The starting design is a 94-residue minibinder that rests two of its helices against a restriction endonuclease from Bacteroidota.

Target: MKNPKWHRTEIILALELYFDSNRGSIDAKNPKIIELSEVLNALPLFMDRPDTEKFRNPNGVSLKLSNFLAIDPTHNGRGMSSYSKLDKEIFEEFVDDKRRLKEMANHIKQSIKTL

Starting binder: SKEEKLLDEFEKILQKILKDFLKEMKKAKTKKEQEKTALYYLKKARKEYKKKKKLVKDKKKLRTIALAYLQIMVVLVKNNYGFDFEDEFVNNPD

A model of the two together, with the target as the first chain:
């Protein structure tokens, strides 16, 4: 089965990490990218997950963060050229409201702690 | 503070609603049961949001918490069962 498209809840989490001043490099070995991969896999968005080894794995998360590099006007335009309309919409929703982005992301993470 | 306590109480209520939602959705077998169950928990979460809205001054913080939980449930229901409740509960939660 193919991995499903990224939904708003997932993109919000990735965007919060993208803007994190302590993010580090965008690569699959970054501990924060690995941690986000674990959070995304814990989200109860799919009752029946497709490919567990490839579903939102660190490489997939790294690719998503690279999409934001392509969207972000403060970057040299070095990210992946292929990003979704939803990626750009959510980036634009939060780029000037990063405090709200962090609050939303924290509550999404909090929602899965008791599951 | 009193405000922080109200927000914490609200989130604990939503955490329980989400946990019960997941448990009961697994039990629902027919499309009719699945739709009824999903609506029950989405409406329950929205009802708790509206109750706290009368008490909490920081409406934006309260809304942020509510949307975090409503989005999870709406996305799960659409992806797994085909019911699209986004407009009713995420776009227009008030």
């Amino acid at each position: 089965m193919k991995n499903p498209k990224w939904h708003r809840t997932e993109i919000i989490l990735a965007l919060e990490l993208y803007f994190d001043s302590n993010r580090g490099s965008i690569d699959a070995k970054n501990p924060k990218i690995i941690e986000l991969s674990e959070v995304l896999n814990a989200l109860p968005l799919f009752m029946d997950r497709p490919d567990t080894e490839k579903f939102r794995n660190p490489n997939g998360v790294s690719l998503k963060l690279s999409n934001f590099l392509a969207i972000d006007p403060t970057h040299n335009g070095r990210g992946m050229s292929s990003y979704s309309k939803l990626d750009k919409e959510i980036f634009e929703e939060f780029v000037d409201d990063k405090r709200r982005l962090k609050e939303m992301a924290n509550h999404i993470k909090q929602s899965i702690k008791t599951l | 503070s009193k405000e922080e306590k109200l927000l914490d109480e609200f989130e604990k209520i939503l955490q329980k609603i989400l946990k019960d939602f997941l448990k009961e959705m697994k039990k629902a077998k027919t499309k009719k049961e699945q739709e009824k169950t999903a609506l029950y928990y989405l409406k329950k979460a929205r009802k708790e949001y509206k109750k706290k809205k009368k008490l909490v001054k920081d409406k934006k913080k309260l809304r942020t918490i509510a949307l975090a939980y409503l989005q999870i449930m709406v996305v799960l229901v659409k992806n797994n069962y085909g019911f699209d409740f986004e407009d009713e509960f995420v776009n227009n939660p008030d």

The binder's helices 1 and 3 both meet a target helix carrying His107, Gln110 and Ser111. Helix 3 continues along a target loop, Pro44 to Met47, and reaches the target's His7, while helix 1 also touches that loop and the target's Leu115. All structures and binding outcomes here are computed predictions, and none has been measured.

## Round 1: N80W

The binder's Asn80, on helix 3, hydrogen-bonds to the target backbone at Leu45 and Met47 and rests against Phe46 and Met47. When N80W is introduced into the running best, predicted binding declines sharply. The binder shifts to a different pose, with tryptophan against the target's Pro44, Met47 and Leu115. A bulky ring probably cannot replace a small amide that pairs with the loop's backbone.

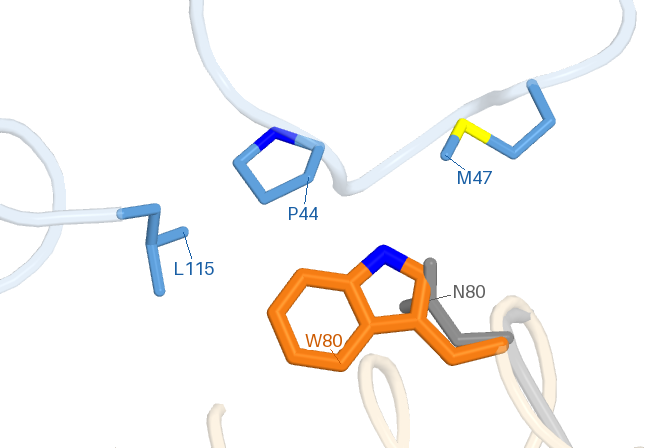
N80W near target Pro44, Met47 and Leu115, with the old binder laid onto the new pose (old side chain gray, new one orange, target blue). Only one of the repeated predictions is pictured each time, with dashes for its possible hydrogen bonds; the text follows the consensus of the predictions, so the two can differ.

## Round 2: E11I and K60A

The binder's Glu11, on helix 1, hydrogen-bonds to the target's His107 and leans on Gln110, while its Lys60 has no lasting contact. It seems that this pair is inconsequential for predicted binding, so the running best stays. Isoleucine only grazes those target residues, and the binder's Gln15 loses its hydrogen bond to the Gln110 backbone. A new contact between binder Leu67 and target Met104 may compensate.

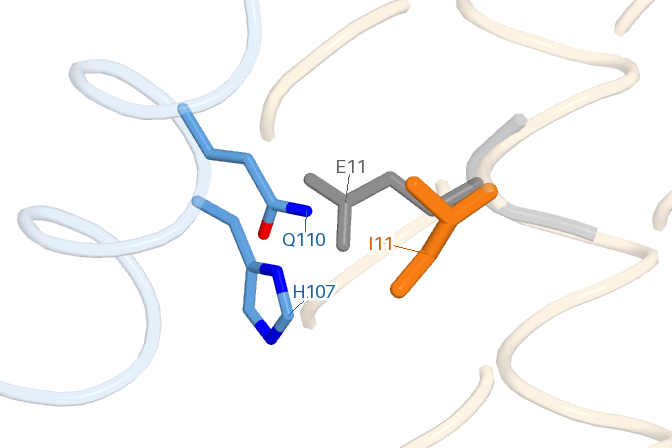
E11I beside target His107 and Gln110.

## Round 3: I72F

The binder's Ile72, midway along helix 3, sits against the target's Pro44 and Leu45. Against the running best, I72F likely loses on binding by a wide margin. Phenylalanine additionally reaches the target's Leu43 and Ile112, but the binder's Ala68 loses Ile108 and its Asn80 loses Phe46. The ring may be wedging the rest of the helix away.

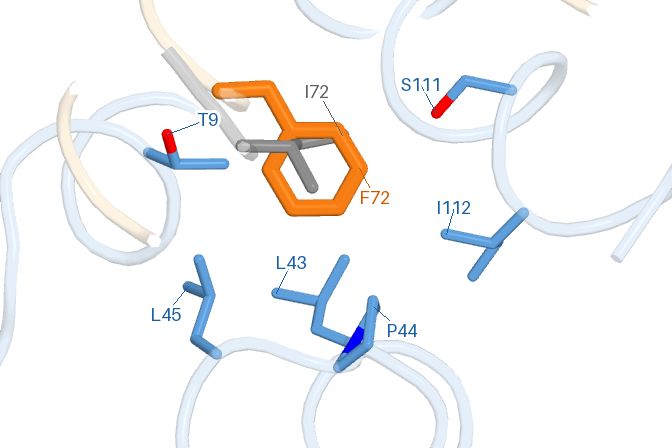
I72F among target Leu43, Pro44, Leu45 and Ile112.

## Round 4: A68G

The binder's Ala68, on helix 3, nestles against the target's His107 and Ile108. If A68G is introduced, the predicted verdict for binding is severe impairment. The complex has no reliable modelled arrangement. Glycine removes the contacting methyl group and tends to destabilize helices, and either effect could be responsible.

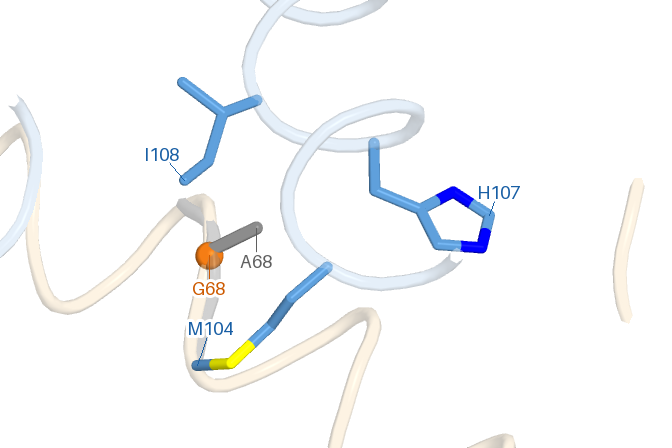
A68G near target Met104, His107 and Ile108.

## Round 5: E11A and K61Q

Binder Glu11 bonds to the target's His107, and binder Lys61 lies against Glu103, near the like-charged Arg99. When both edits enter the running best, predicted binding falls steeply. Alanine hardly reaches His107, glutamine only brushes Glu103, and the binder's Gln15 loses its backbone bond. Any relief of charge repulsion seems outweighed, though the two edits cannot be separated here.

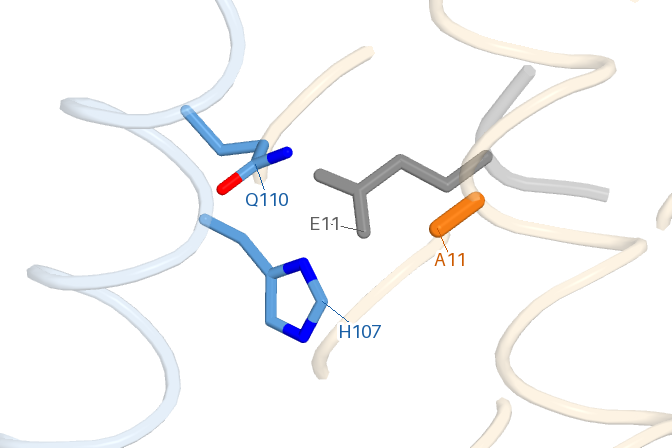
E11A beside target His107 and Gln110.

## Round 6: L18N

The binder's Leu18, on helix 1, touches the target's Ser111 and Leu115. It seems that L18N is strongly unfavorable to predicted binding. Asparagine makes only glancing contact, and the binder's Gln15, Lys26 and Ala68 lose contacts too. A short polar group is probably a poor partner for the greasy Leu115.

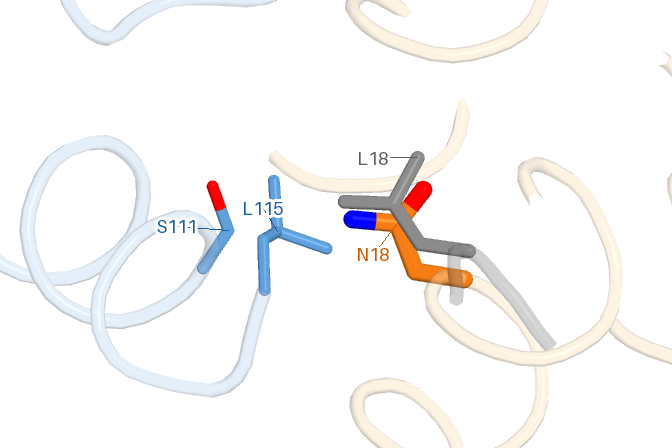
L18N beside target Ser111 and Leu115.

## Round 7: I65T and Y69N

On helix 3, binder Ile65 rests on the target's His107, and binder Tyr69 lies against Ser111, hydrogen-bonding to its backbone. Against the running best, this pair likely loses heavily on binding. No dependable pose emerges. Threonine offers less nonpolar surface and asparagine lacks tyrosine's reach, so either could loosen the hold on the target helix.

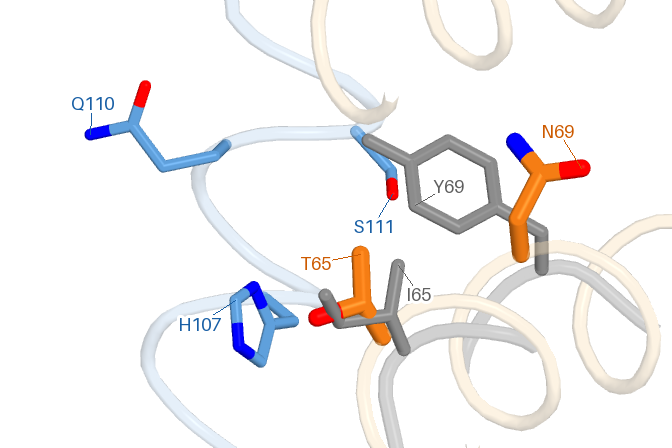
Y69N and I65T near target His107, Gln110 and Ser111.

## Round 8: I72T and N79G

Binder Ile72 contacts the target's Pro44 and Leu45. Binder Asn79 hydrogen-bonds to His7 and the Leu45 backbone, and touches Phe46. If these edits are introduced, the expected verdict for binding is impairment. Threonine bonds to the target's Ser111 instead, glycine merely skims the loop, and helix 1 trades several contacts for Thr114. The new contacts apparently do not repay the weaker hold on the loop.

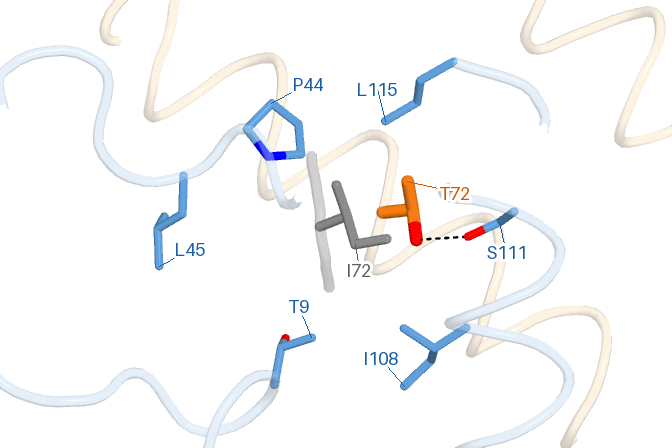
I72T among target Pro44, Leu45, Ile108 and Ser111.

## Round 9: L18V

Binder Leu18 lies against the target's Ser111 and Leu115. When L18V is introduced into the running best, predicted binding declines sharply. Valine keeps no consistent contact with the target. Together with the asparagine result, this suggests that the position needs leucine's length as well as its nonpolar character.

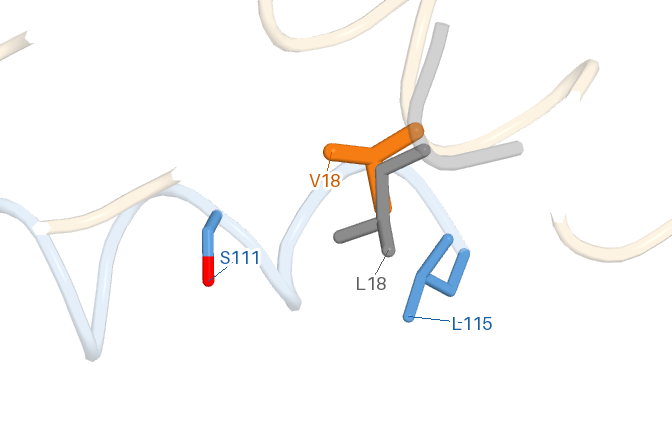
L18V near target Ser111 and Leu115.

## Round 10: L22G and V75L

Binder Leu22, on helix 1, bridges the target's Pro44 and Leu115, while binder Val75, on helix 3, meets His7 and Leu45. It seems that the pair is unfavorable to predicted binding. Leu75 keeps valine's partners, but Gly22 loses touch, and other helix 1 contacts slip. The missing leucine is the likelier cause, although neither edit is tested alone.

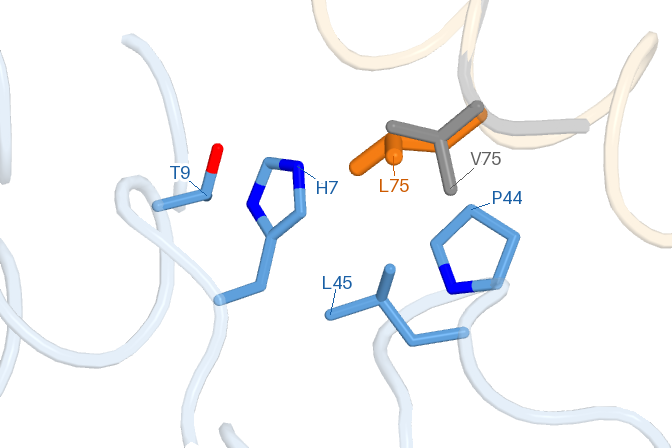
V75L near target His7 and Leu45, with the old binder laid onto the new pose.

## Round 11: K26I and L67K

Binder Lys26, on helix 1, touches the target's Met47, and binder Leu67, on helix 3, just brushes Met104. Against the running best, these edits likely lose badly on binding. The binder cannot be placed with any certainty. The modest original contacts do not explain so large a drop, though a new charge at 67 might disturb the binder's own packing.

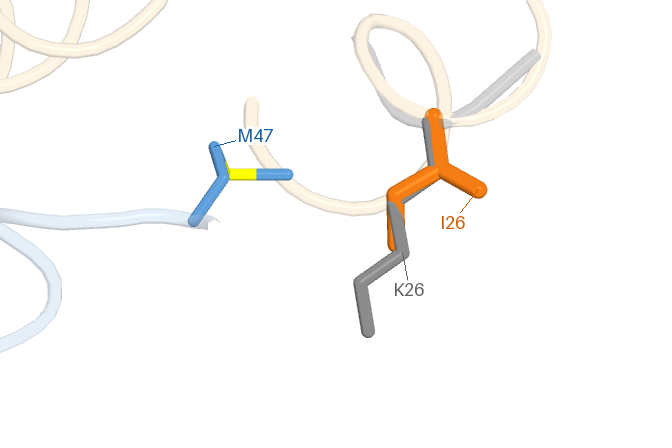
K26I near target Met47, with the variant laid onto the earlier design's pose.

## Round 12: L76F

The binder's Leu76, on helix 3, lies across the target's Pro44, Leu45 and Met47. If L76F is introduced, the predicted verdict for binding is improvement, and this design becomes the running best. Phenylalanine contacts Leu45 and Met47, while the binder's Lys26 loses Met47 and its Ala68 loses Ile108. Those changes do not account for the gain, but a broad ring may fit this nonpolar loop more snugly.

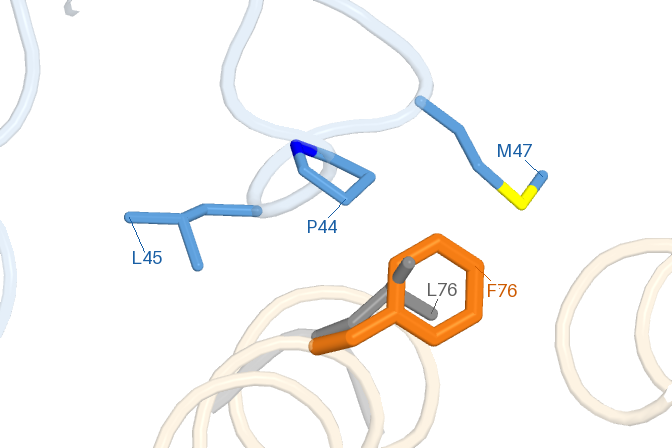
L76F against target Pro44, Leu45 and Met47.

## Round 13: N79F and N80Q

Binder Asn79 and Asn80 both hydrogen-bond to the target loop's backbone, and Asn79 also bonds to His7. When these edits join the running best, which now carries Phe76, predicted binding declines. Phe79 meets the target's Pro4 and Phe46, Gln80 touches Met47, and the hydrogen bonds at both positions vanish. Glutamine may be too long to reproduce asparagine's geometry, though either edit could contribute.

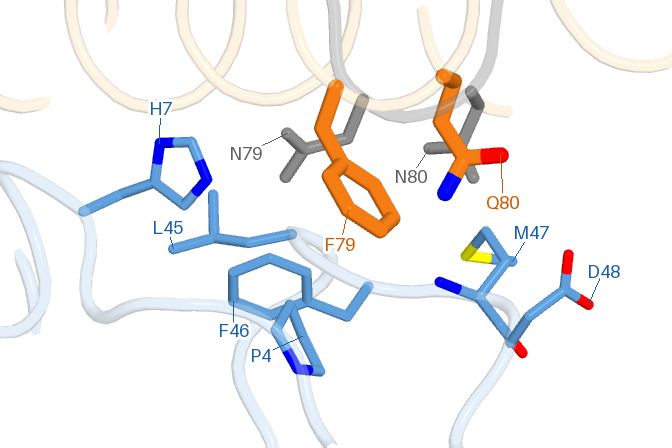
N79F and N80Q near target Pro4, His7, Phe46 and Met47.

## Round 14: A68T and N79Y

Binder Ala68 now touches only the target's His107, while binder Asn79 bonds to His7 and the Leu45 backbone and touches Phe46. It seems that the pair is favorable to predicted binding, and both edits join Phe76 in the running best.

Threonine reaches Ile108 as well as His107, plausibly filling spare room. Tyrosine gives up the hydrogen bonds and lies against Phe46. The binder's Gln15 and Lys19 gain contacts with the target's Thr114 and Leu115, and its Gln71 moves from Arg8 to His7. Neither edit earns sole credit, but a ring at 79 is evidently acceptable, which points to Gln80 as the likelier problem in round 13.

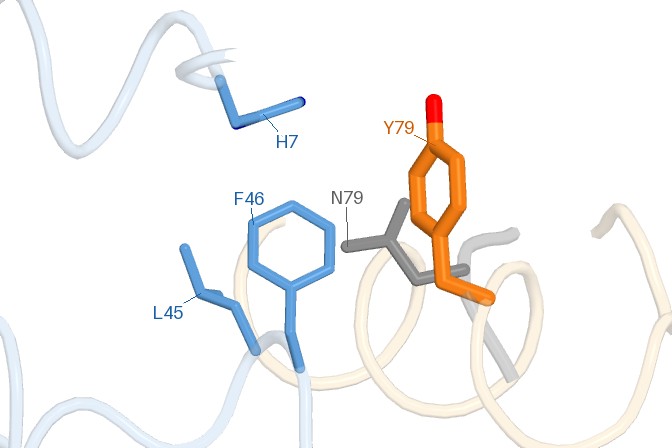
N79Y near target His7, Leu45 and Phe46.

## Round 15: E11A

Binder Glu11 still hydrogen-bonds to the target's His107 and rests against Gln110. Against the running best, E11A alone likely loses on binding by a large margin. Alanine loses contact, and the binder's Tyr69 no longer bonds to the Ser111 backbone. Since the isoleucine variant in round 2 tied without Glu11's hydrogen bond, side-chain bulk may matter here, although K60A clouds that comparison.

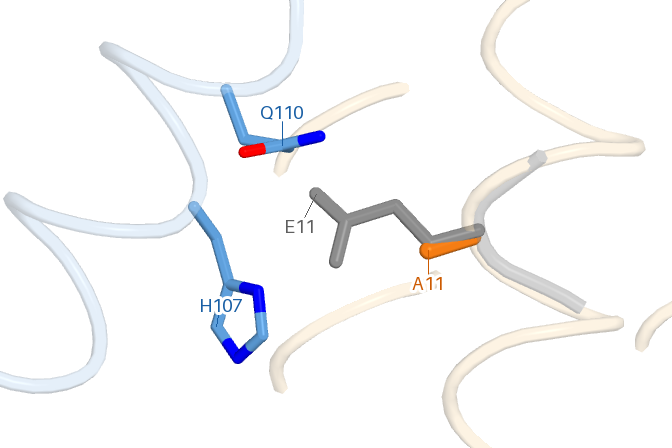
E11A near target His107 and Gln110.

## Round 16: I65M

Binder Ile65 rests on the target's His107. If I65M is introduced, the expected verdict for binding is essentially no change, and isoleucine stays. Methionine keeps that contact, though the binder's Leu18 loses Leu115. Either nonpolar side chain seems able to cover the histidine ring.

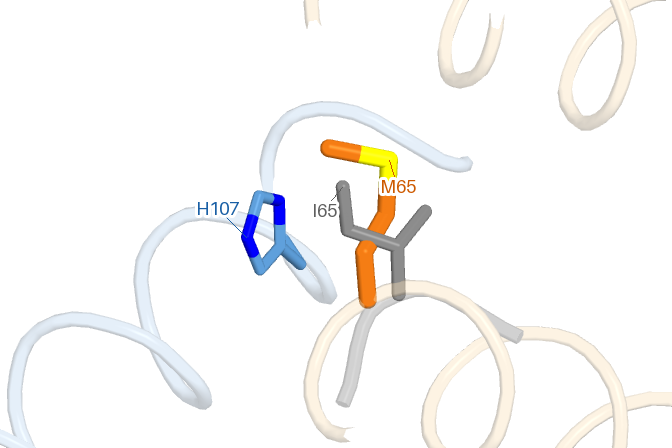
I65M against target His107.

## Round 17: T68A and V77L

Binder Thr68 contacts the target's His107 and Ile108, while binder Val77, on helix 3, has no regular target partner. When these edits enter the running best, predicted binding declines. Alanine loses Ile108, Leu77 still makes no lasting contact, and the binder's Gln71 and Phe76 lose His7 and Pro44, respectively. This supports a role for threonine, though V77L could act indirectly.

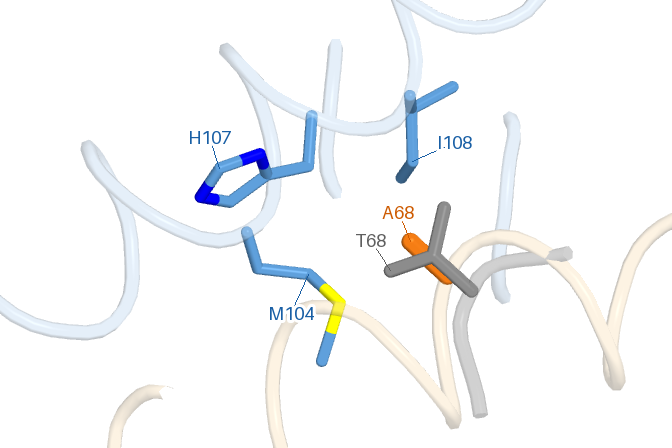
T68A near target Met104, His107 and Ile108.

## What this target wants

The best design comes from round 14 and carries A68T, L76F and N79Y. Its predicted binding is far better than the start's, and its interface is modelled with confidence.

Final binder: SKEEKLLDEFEKILQKILKDFLKEMKKAKTKKEQEKTALYYLKKARKEYKKKKKLVKDKKKLRTIALTYLQIMVVFVKYNYGFDFEDEFVNNPD

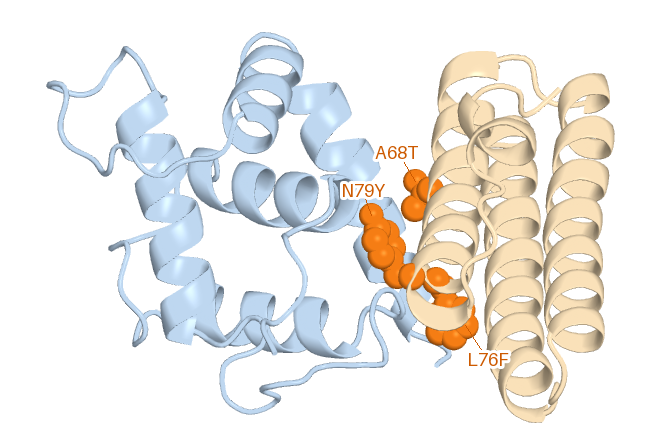
The final complex, with the target pale blue, the binder pale orange and the changed side chains as orange spheres.

Along the target helix and nearby Leu115, the predictions favor the binder's Glu11 at His107, a full-length leucine at 18, and isoleucine or methionine at 65. On evidence from paired edits, they also favor threonine at 68, against Ile108, and keeping Leu22 and Tyr69.

Along the target's Pro44 to Met47 loop, they favor a medium-sized nonpolar isoleucine at binder position 72, phenylalanine at 76, and asparagine at 80 to bond with the backbone. Tyrosine at 79 is favored in combination with Thr68.

The predictions argue against alanine at 11, shorter residues at 18, glycine at 68, and large rings at 72 or 80. Extra bulk appears useful only where there is room for it, and the same ring that suits position 76 is costly one helical turn away at 72.